# Side chains at the interface of a SirA minibinder

Target, the sporulation inhibitor of replication protein SirA from Bacillota: MYTYSIYHLTEEVAMYYFHKSSILYRFLREFESLPYRADLRRQFEYITDRICYDQILLSIQRHESTNLFVNIDKDKVSLYNRKAFISLHISEKQLKFHCKTLESAEELLFPILRSYHPLLFVVGDNIKNFGWITPLLEYSRLEQNEVLYS

Starting design, a minibinder of 94 residues: NGSVFLLQIFLWMLRQSFEDAESEEQLRKAVRDYRDFKRMMKHIEKYKGPLSEEQRRELAEMMREVLATARRAVEETPTENRAEIRRQIARLGQ

The two are predicted to dock like this:
């Protein structure tokens, strides 16, 4: 069973760090290990946006189907079908989910989260795995402009 | 200008990259990453606004620490191209 944290990163972070996601991963891991450091906290607060609980619930509602069961208990959401189960916790600056495989998360959870917001960054808590939940084609074109060989 | 926090995160990573370097390849990557940082800093100043004097002083101190770490790293890491890499690091300080 694996645990992942998800952060809503700002457009500014996506613009500068799209191709530097390993830096984001290492920073977020450092912040989680040393949350009492004021400098790390100021940096974390600047690079992240608040997560909107109500908008996540609207996205869940849009993605309900006959093969997807959803149980919502305040900040805890359970998503399941015959094959897979995802437990999701919603907080002000972080989503946390548990899964047996990321394949199950891609089936049950990630479409809901992409509809909620494209700038979500996923960090493994007990596995070295990380990345953006959505391909950032818009920022890929900005990256091309930044490489104008100046 | 809050964009300074992005520059600080990058510099934190750069210091670790030089400090942890164990090969010529890792040193060269860290040098390239420092150049990426410099381009990012220029872009922020151009499009997000100038950094305050206090922000510039703090950033300059962090940049000096990274370059000092880089100078130590080139002397401590196995490489057949030490003089070339030493010159590249010196140019980063320009």
């Amino acid at each position: 069973m694996y645990t992942y944290s998800i952060y809503h990163l700002t457009e500014e972070v996506a613009m500068y760090y799209f191709h530097k996601s390993s830096i984001l991963y290492r920073f977020l891991r450092e912040f989680e290990s040393l949350p009492y450091r004021a400098d790390l906290r100021r940096q974390f607060e600047y690079i992240t946006d608040r997560i909107c609980y109500d908008q996540i619930l609207l996205s869940i509602q849009r993605h309900e189907s006959t093969n997807l069961f959803v149980n919502i208990d305040k900040d805890k959401v359970s998503l399941y079908n015959r094959k897979a189960f995802i437990s999701l916790h919603i907080s002000e600056k972080q989503l946390k989910f548990h899964c047996k495989t990321l394949e199950s998360a891609e089936e049950l959870l990630f479409p809901i989260l992409r509809s909620y917001h494209p700038l979500l960054f996923v960090v493994g808590d007990n596995i070295k795995n990380f990345g953006w939940i959505t391909p950032l084609l818009e920022y890929s074109r900005l990256e091309q402009n930044e490489v104008l060989y100046s | 200008n809050g964009s300074v926090f992005l520059l600080q995160i990058f510099l934190w990573m750069l210091r670790q990259s030089f400090e942890d370097a164990e090969s010529e390849e890792q040193l060269r990557k860290a040098v390239r990453d420092y150049r990426d940082f410099k381009r990012m800093m220029k872009h922020i100043e151009k499009y997000k606004g100038p950094l305050s004097e206090e922000q510039r002083r703090e950033l300059a101190e962090m940049m000096r620490e990274v370059l000092a770490t880089a100078r130590r790293a080139v002397e401590e890491t196995p490489t057949e191209n030490r003089a070339e890499i030493r010159r590249q690091i010196a140019r980063l300080g320009q």

## The site

The site on SirA was mostly helical. Tyr16, Tyr17, Ile23, Phe27, Tyr46 and Ile47 offered nonpolar surface, among the polar side chains of Glu12, Lys20, Arg26, Glu30, Arg42 and Gln43. The binder laid helix 1 across this site, while helix 2 met the target's Glu12, Tyr16, Tyr17 and Lys20.

All structures and binding effects described here were predicted by computation, and none was measured in an experiment. Each candidate was made from and compared with the baseline, the best design up to that point.

## The middle of helix 1 and the face of helix 2

The first candidate put threonine in place of the binder's Ile9, which lay against the target's Phe27, Gln43 and Ile47, and tyrosine in place of Asp33, which formed a salt bridge with the target's Lys20. Computed binding went down sharply, and the complex could not be modelled reliably. Lost nonpolar surface and lost charge were both plausible causes.

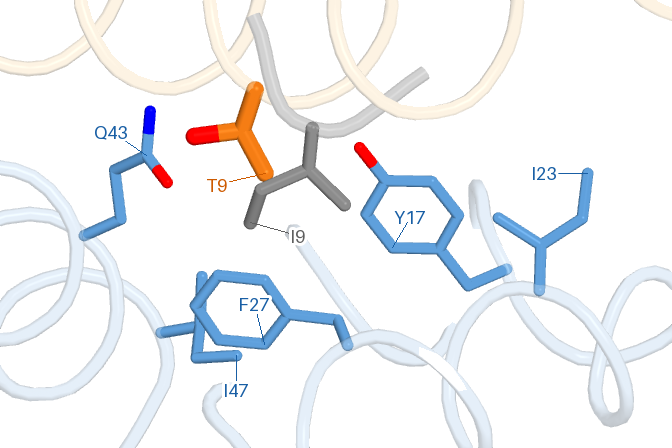
Threonine in place of Ile9, with the old side chain gray, the new one orange, and target residues including Phe27, Gln43 and Ile47 blue. Here and below, any dashes link polar atoms that lie close in one sampled model; the text counts only contacts that most of the models share.

Next, valine in place of the same Ile9 came with arginine in place of Lys48, the binder's salt-bridge partner for the target's Glu12. The calculation strongly disfavored the pair and gave no dependable structure. Although both replacements kept their chemical class, valine may have underfilled the nonpolar patch, or arginine may have fitted poorly.

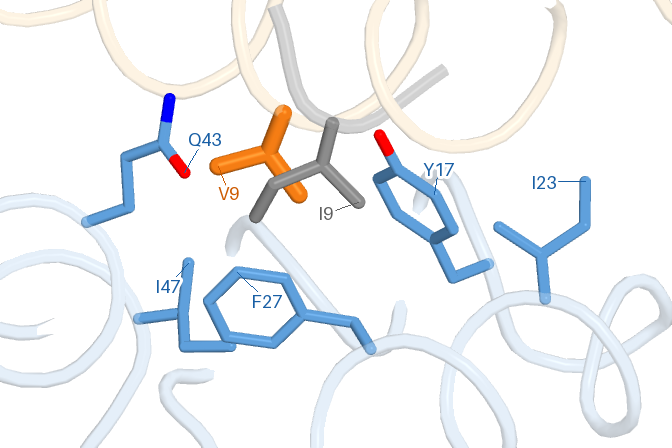
Valine in place of Ile9, near the target's Phe27, Gln43 and Ile47.

The binder's His43 rested on the target's Tyr16 and hydrogen-bonded to it. Asparagine in its place was predicted to diminish binding greatly. Asn43 kept both interactions, and the binder's Phe10 even gained contact with the target's Lys20, so the contacts did not explain the loss. Possibly a ring suited the tyrosine better than a small amide did.

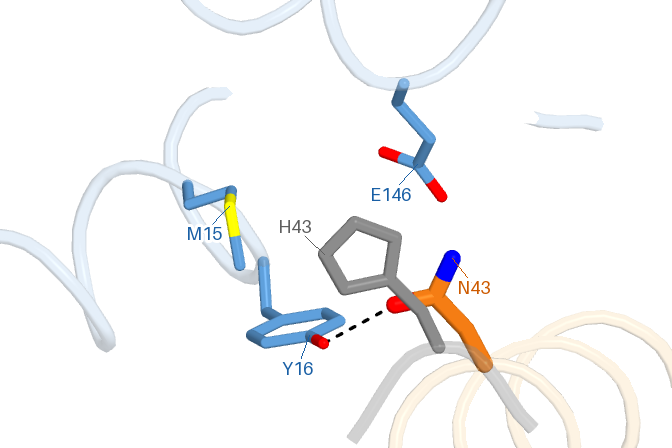
Asparagine in place of His43, with the target's Met15, Tyr16 and Glu146.

The binder's Phe10 touched the target's Ile23 and shared a backbone hydrogen bond with its Tyr17, while the binder's Ile44 leaned on the target's Tyr16. With tyrosine in place of Phe10 and valine in place of Ile44, computed binding fell steeply, leaving the binder's placement uncertain. The added hydroxyl may have lacked room, or the shorter valine may have covered the target's Tyr16 less well.

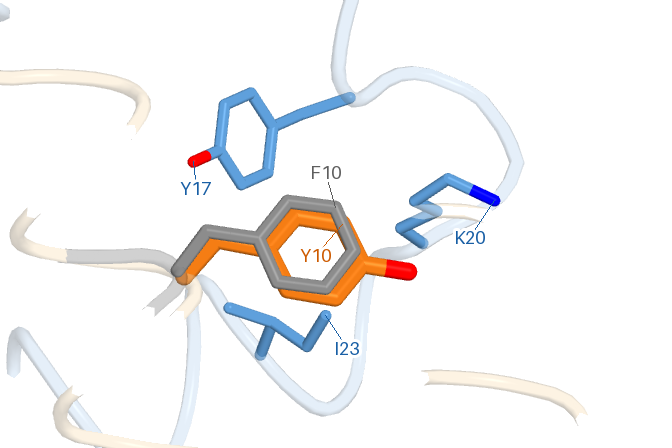
Tyrosine in place of Phe10, beside the target's Tyr17, Lys20 and Ile23.

Another candidate had valine in place of Phe10 and glutamate in place of Asp36, which touched the target's Lys20 and paired with its charge. It was heavily disfavored by the calculation, with no trustworthy complex. Removing the ring could have left a gap beside the target's Ile23, though the longer acid could also have disturbed the salt bridge.

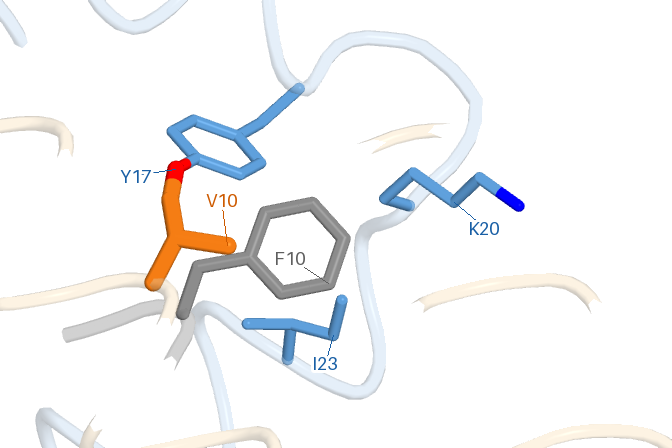
Valine in place of Phe10, beside the target's Tyr17, Lys20 and Ile23.

## Helix 1 along the target's Tyr17 and Tyr46

The binder's Leu6 sat among the target's Glu12, Tyr16, Tyr17 and Tyr46, with a backbone hydrogen bond to Tyr17. Isoleucine in its place was combined with glutamate in place of Asp33, a partner of the target's Lys20. Computed binding went down. Ile6 kept the leucine's contacts, but Glu33 made no lasting contact, and the binder's Asp36 also lost its salt bridge to Lys20. New contacts from the binder's Phe10 and Trp12 apparently did not compensate. The lost charge pairs were a likely cause, although isoleucine's different branching may have contributed.

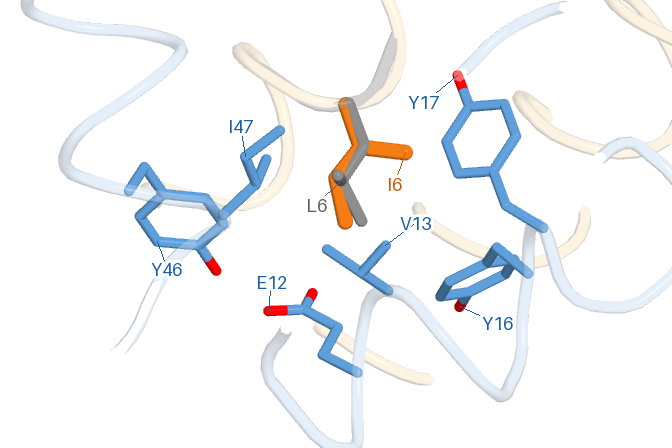
Isoleucine in place of Leu6, among target residues including Glu12, Tyr16, Tyr17 and Tyr46.

Phenylalanine in place of Leu6 was then paired with aspartate in place of the binder's Phe5, whose ring lay on the target's Arg42, Gln43 and Tyr46. The pair was predicted to diminish binding severely, and no reliable arrangement emerged. Aspartate probably could not cover that broad surface, and a ring may have crowded position 6.

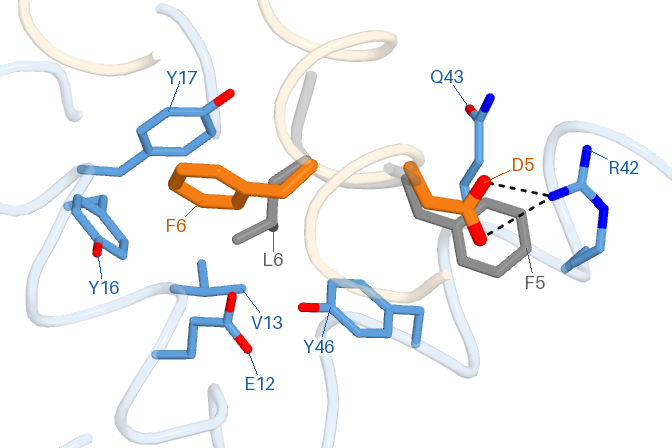
Aspartate in place of Phe5 and phenylalanine in place of Leu6, with target residues including Tyr16, Tyr17, Arg42 and Tyr46.

Tyrosine in place of Phe5 came with aspartate in place of the binder's Gly2, which only grazed the target's Tyr46. Computed binding went up greatly, and this candidate became the baseline. Asp2 now rested against Tyr46, and Tyr5 kept the old ring's contacts. The binder's Trp12 gained the target's Phe27, while its Met13 lost the target's Arg26. Aspartate offered more surface than glycine and may also have steadied the start of the helix, where negative charge is generally favorable. This candidate alone could not apportion the credit.

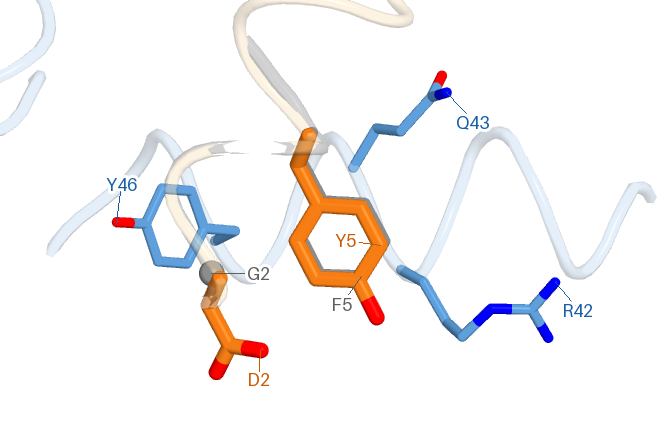
Aspartate in place of Gly2 and tyrosine in place of Phe5, with the target's Arg42, Gln43 and Tyr46.

The binder's Leu6 and Phe10 both touched the target's Tyr17 in this baseline. The calculation strongly disfavored serine in place of Leu6 together with tryptophan in place of Phe10, and could not place the binder with confidence. Serine may have left a cavity, and tryptophan may have been too bulky.

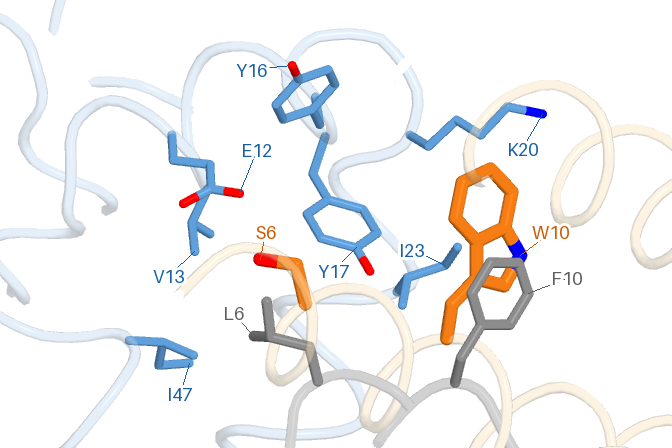
Serine in place of Leu6 and tryptophan in place of Phe10, with target residues including Tyr16, Tyr17 and Ile23.

Methionine was tried alone in place of Ile9, which still met the target's Phe27, Gln43 and Ile47. Computed binding stayed about level, so isoleucine remained. Met9 kept Phe27 and Ile47 and traded Gln43 for the target's Tyr17. Among other shifts, the binder's Gln8 lost its hydrogen bond to the target's Gln43, and its Trp12 gained one to the target's Glu30. A flexible nonpolar chain seemed able to adapt to this patch.

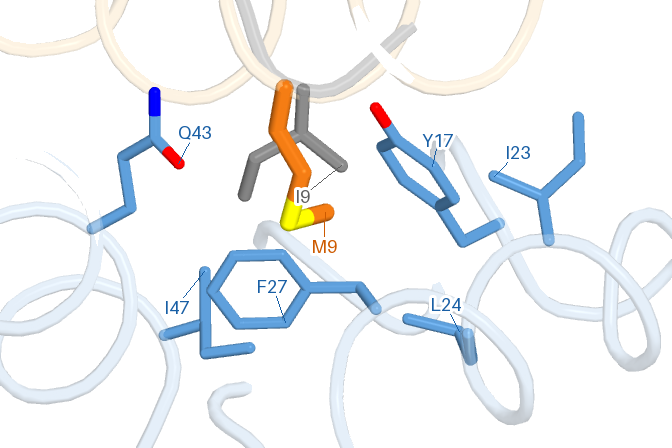
Methionine in place of Ile9, among target residues including Tyr17, Phe27 and Ile47.

Arginine in place of the binder's Tyr5, which covered the target's Arg42, Gln43 and Tyr46, was joined by leucine in place of Phe10, next to the target's Tyr17 and Ile23. Computed binding dropped markedly, and the modelled complex was unreliable. Two aromatic rings had gone at once, and the new arginine may also have been repelled by the target's Arg42.

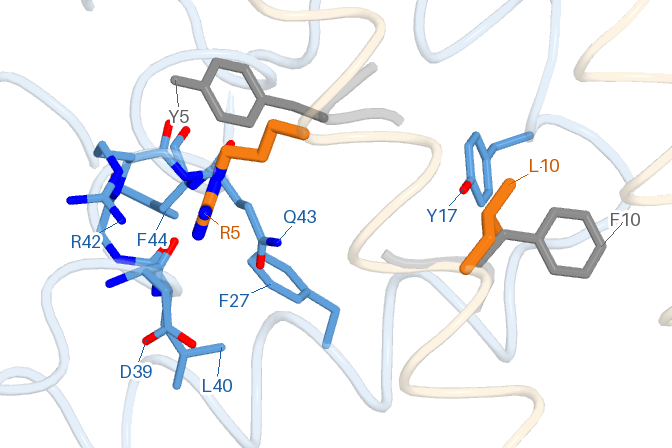
Arginine in place of Tyr5 and leucine in place of Phe10, laid onto the earlier design's pose, with target residues including Tyr17, Phe27, Arg42 and Gln43.

## Helix 1 between the target's Arg26 and Gln43

The binder's Ser17 only brushed the target's Arg26. Aspartate in its place was predicted to boost binding and entered the baseline. Asp17 formed a salt bridge with Arg26, and the binder's Met13 regained contact with that arginine. Since this was the only replacement, the new charge pair was the likely reason.

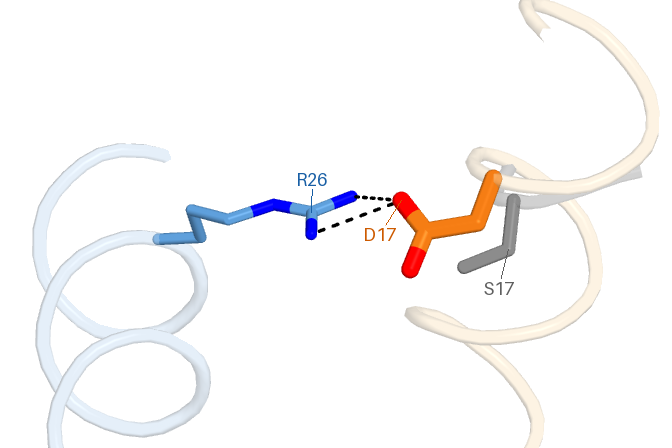
Aspartate in place of Ser17, with the target's Arg26.

Phenylalanine in place of Tyr5 restored the binder's original ring against the target's Arg42, Gln43 and Tyr46. The calculation was essentially indifferent, and tyrosine stayed. The contacts were unchanged, suggesting that the hydroxyl mattered little and that the earlier gain had come mainly from Asp2.

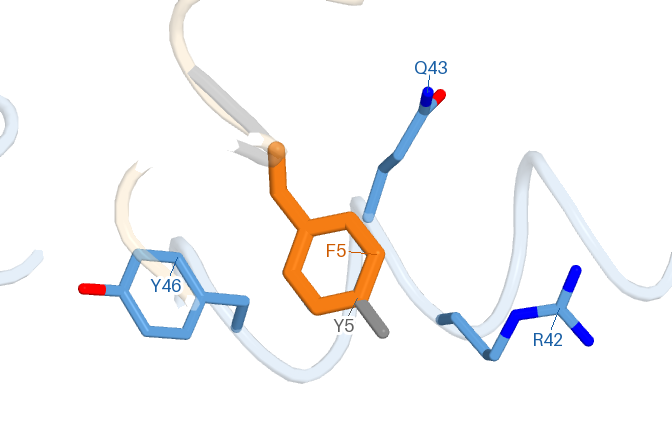
Phenylalanine in place of Tyr5, with the target's Arg42, Gln43 and Tyr46.

Tyrosine in place of the binder's Met13, which touched the target's Ile23 and Arg26, came with isoleucine in place of Val66, a helix 3 residue with no lasting target contact. The calculation favored this candidate, and both replacements were carried forward. Tyr13 kept methionine's partners, reached the target's Phe27, hydrogen-bonded to its Glu30 and shared a backbone hydrogen bond with its Arg26. The binder's Trp12 went from resting on Glu30 to hydrogen-bonding with it. A ring with a polar tip plausibly suited this mixed surface. Ile66 stayed clear of the target, but an effect through the binder's fold could not be excluded.

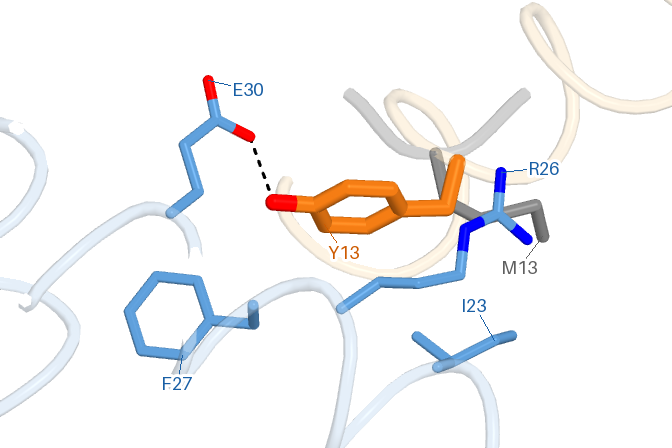
Tyrosine in place of Met13, with the target's Ile23, Arg26, Phe27 and Glu30.

Phenylalanine in place of Tyr5 was tried again, now with arginine in place of Trp12, which hydrogen-bonded to the target's Glu30. Computed binding hardly moved, and neither replacement was kept. Phe5 retained the tyrosine's contacts. Arg12 formed a salt bridge with the target's Asp39 and a hydrogen bond with its Gln43, but came close to the like charge of its Arg37. These gains and costs may have cancelled.

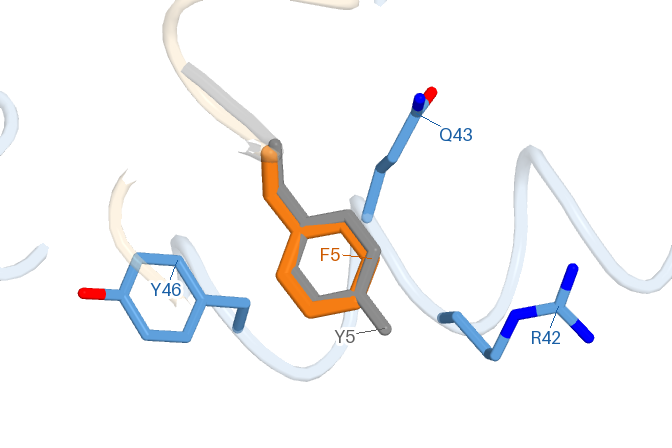
Phenylalanine in place of Tyr5, beside the target's Arg42, Gln43 and Tyr46.

Tryptophan in place of Asp17, the binder's partner for the target's Arg26, was combined with lysine in place of His43, which now touched the target's Leu142 and Glu146 as well as bonding to Tyr16. The pair was predicted to diminish binding. Trp17 lay against Arg26 with no salt bridge, and Lys43 kept only its packing against Tyr16. The binder's Tyr13 also loosened its contacts, while those of Trp12 shifted. Either replacement could have been responsible, since each removed a polar interaction.

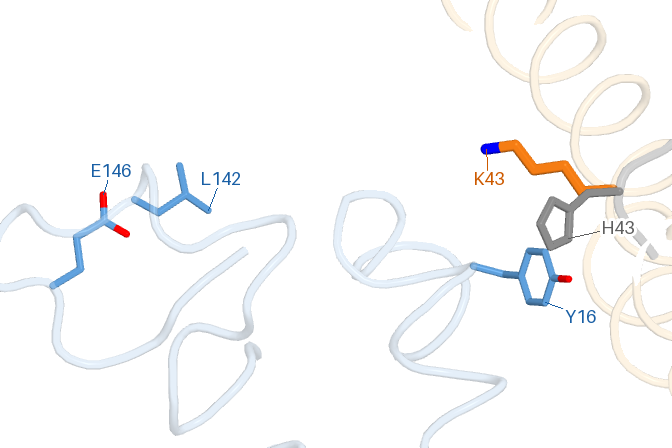
Lysine in place of His43, with the target's Tyr16, Leu142 and Glu146.

With phenylalanine in place of the binder's Ile9, then touching the target's Phe27 and Gln43, computed binding went far down. The ring reached the target's Tyr17, Ile23, Leu24 and Phe27, but hydrogen bonds from the binder's Gln8, Trp12 and Gln16 to the target's Gln43, Glu30 and Arg26, respectively, disappeared. Unlike flexible methionine, the rigid ring may have pushed the helix out of position.

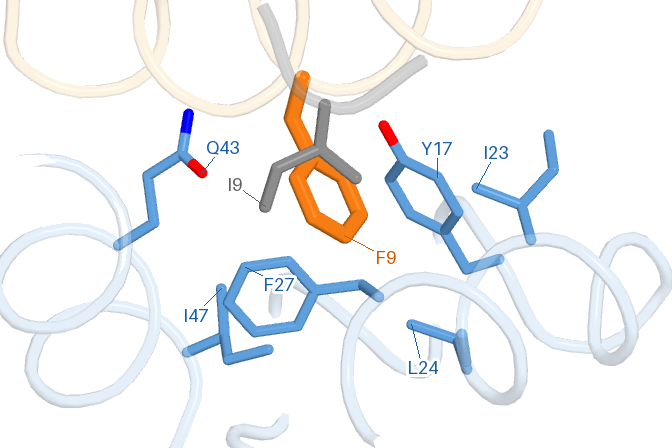
Phenylalanine in place of Ile9, among target residues including Tyr17, Ile23, Leu24 and Phe27.

## The whole interface

The best design carried Asp2, Tyr5, Tyr13, Asp17 and Ile66. Its computed binding was far above that of the starting design, and its interface was predicted with confidence.

Final design: NDSVYLLQIFLWYLRQDFEDAESEEQLRKAVRDYRDFKRMMKHIEKYKGPLSEEQRRELAEMMREILATARRAVEETPTENRAEIRRQIARLGQ

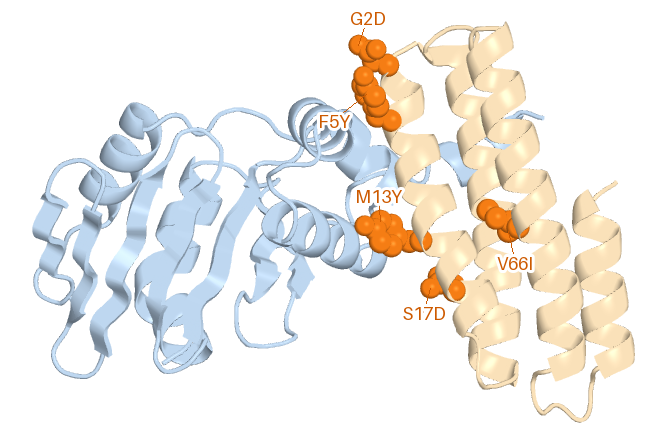
The final complex, with the target pale blue, the binder pale orange, and side chains that differ from the start as orange spheres.

The predictions favored a binder whose helix 1 presented a closely fitted nonpolar face: phenylalanine or tyrosine at position 5 against the target's Tyr46, leucine at 6 and phenylalanine at 10 by its Tyr17, and isoleucine or methionine at 9 against its Phe27. Around that face they favored aspartate at 2 beside the target's Tyr46, aspartate at 17 opposite its Arg26, and probably tyrosine at 13 reaching its Glu30. Position 12 tolerated tryptophan or arginine. On helix 2, they supported keeping His43 against the target's Tyr16 and, less certainly, Asp33 and Asp36 near its Lys20.

The clearest choices to avoid were phenylalanine at binder position 9 and asparagine at 43. Charge at 5, smaller residues at 9, and other side chains at 6 or 10 were also disfavored, though only in paired replacements. Overall, the calculation favored preserving the shape of the nonpolar face and adding complementary polar groups at its edges.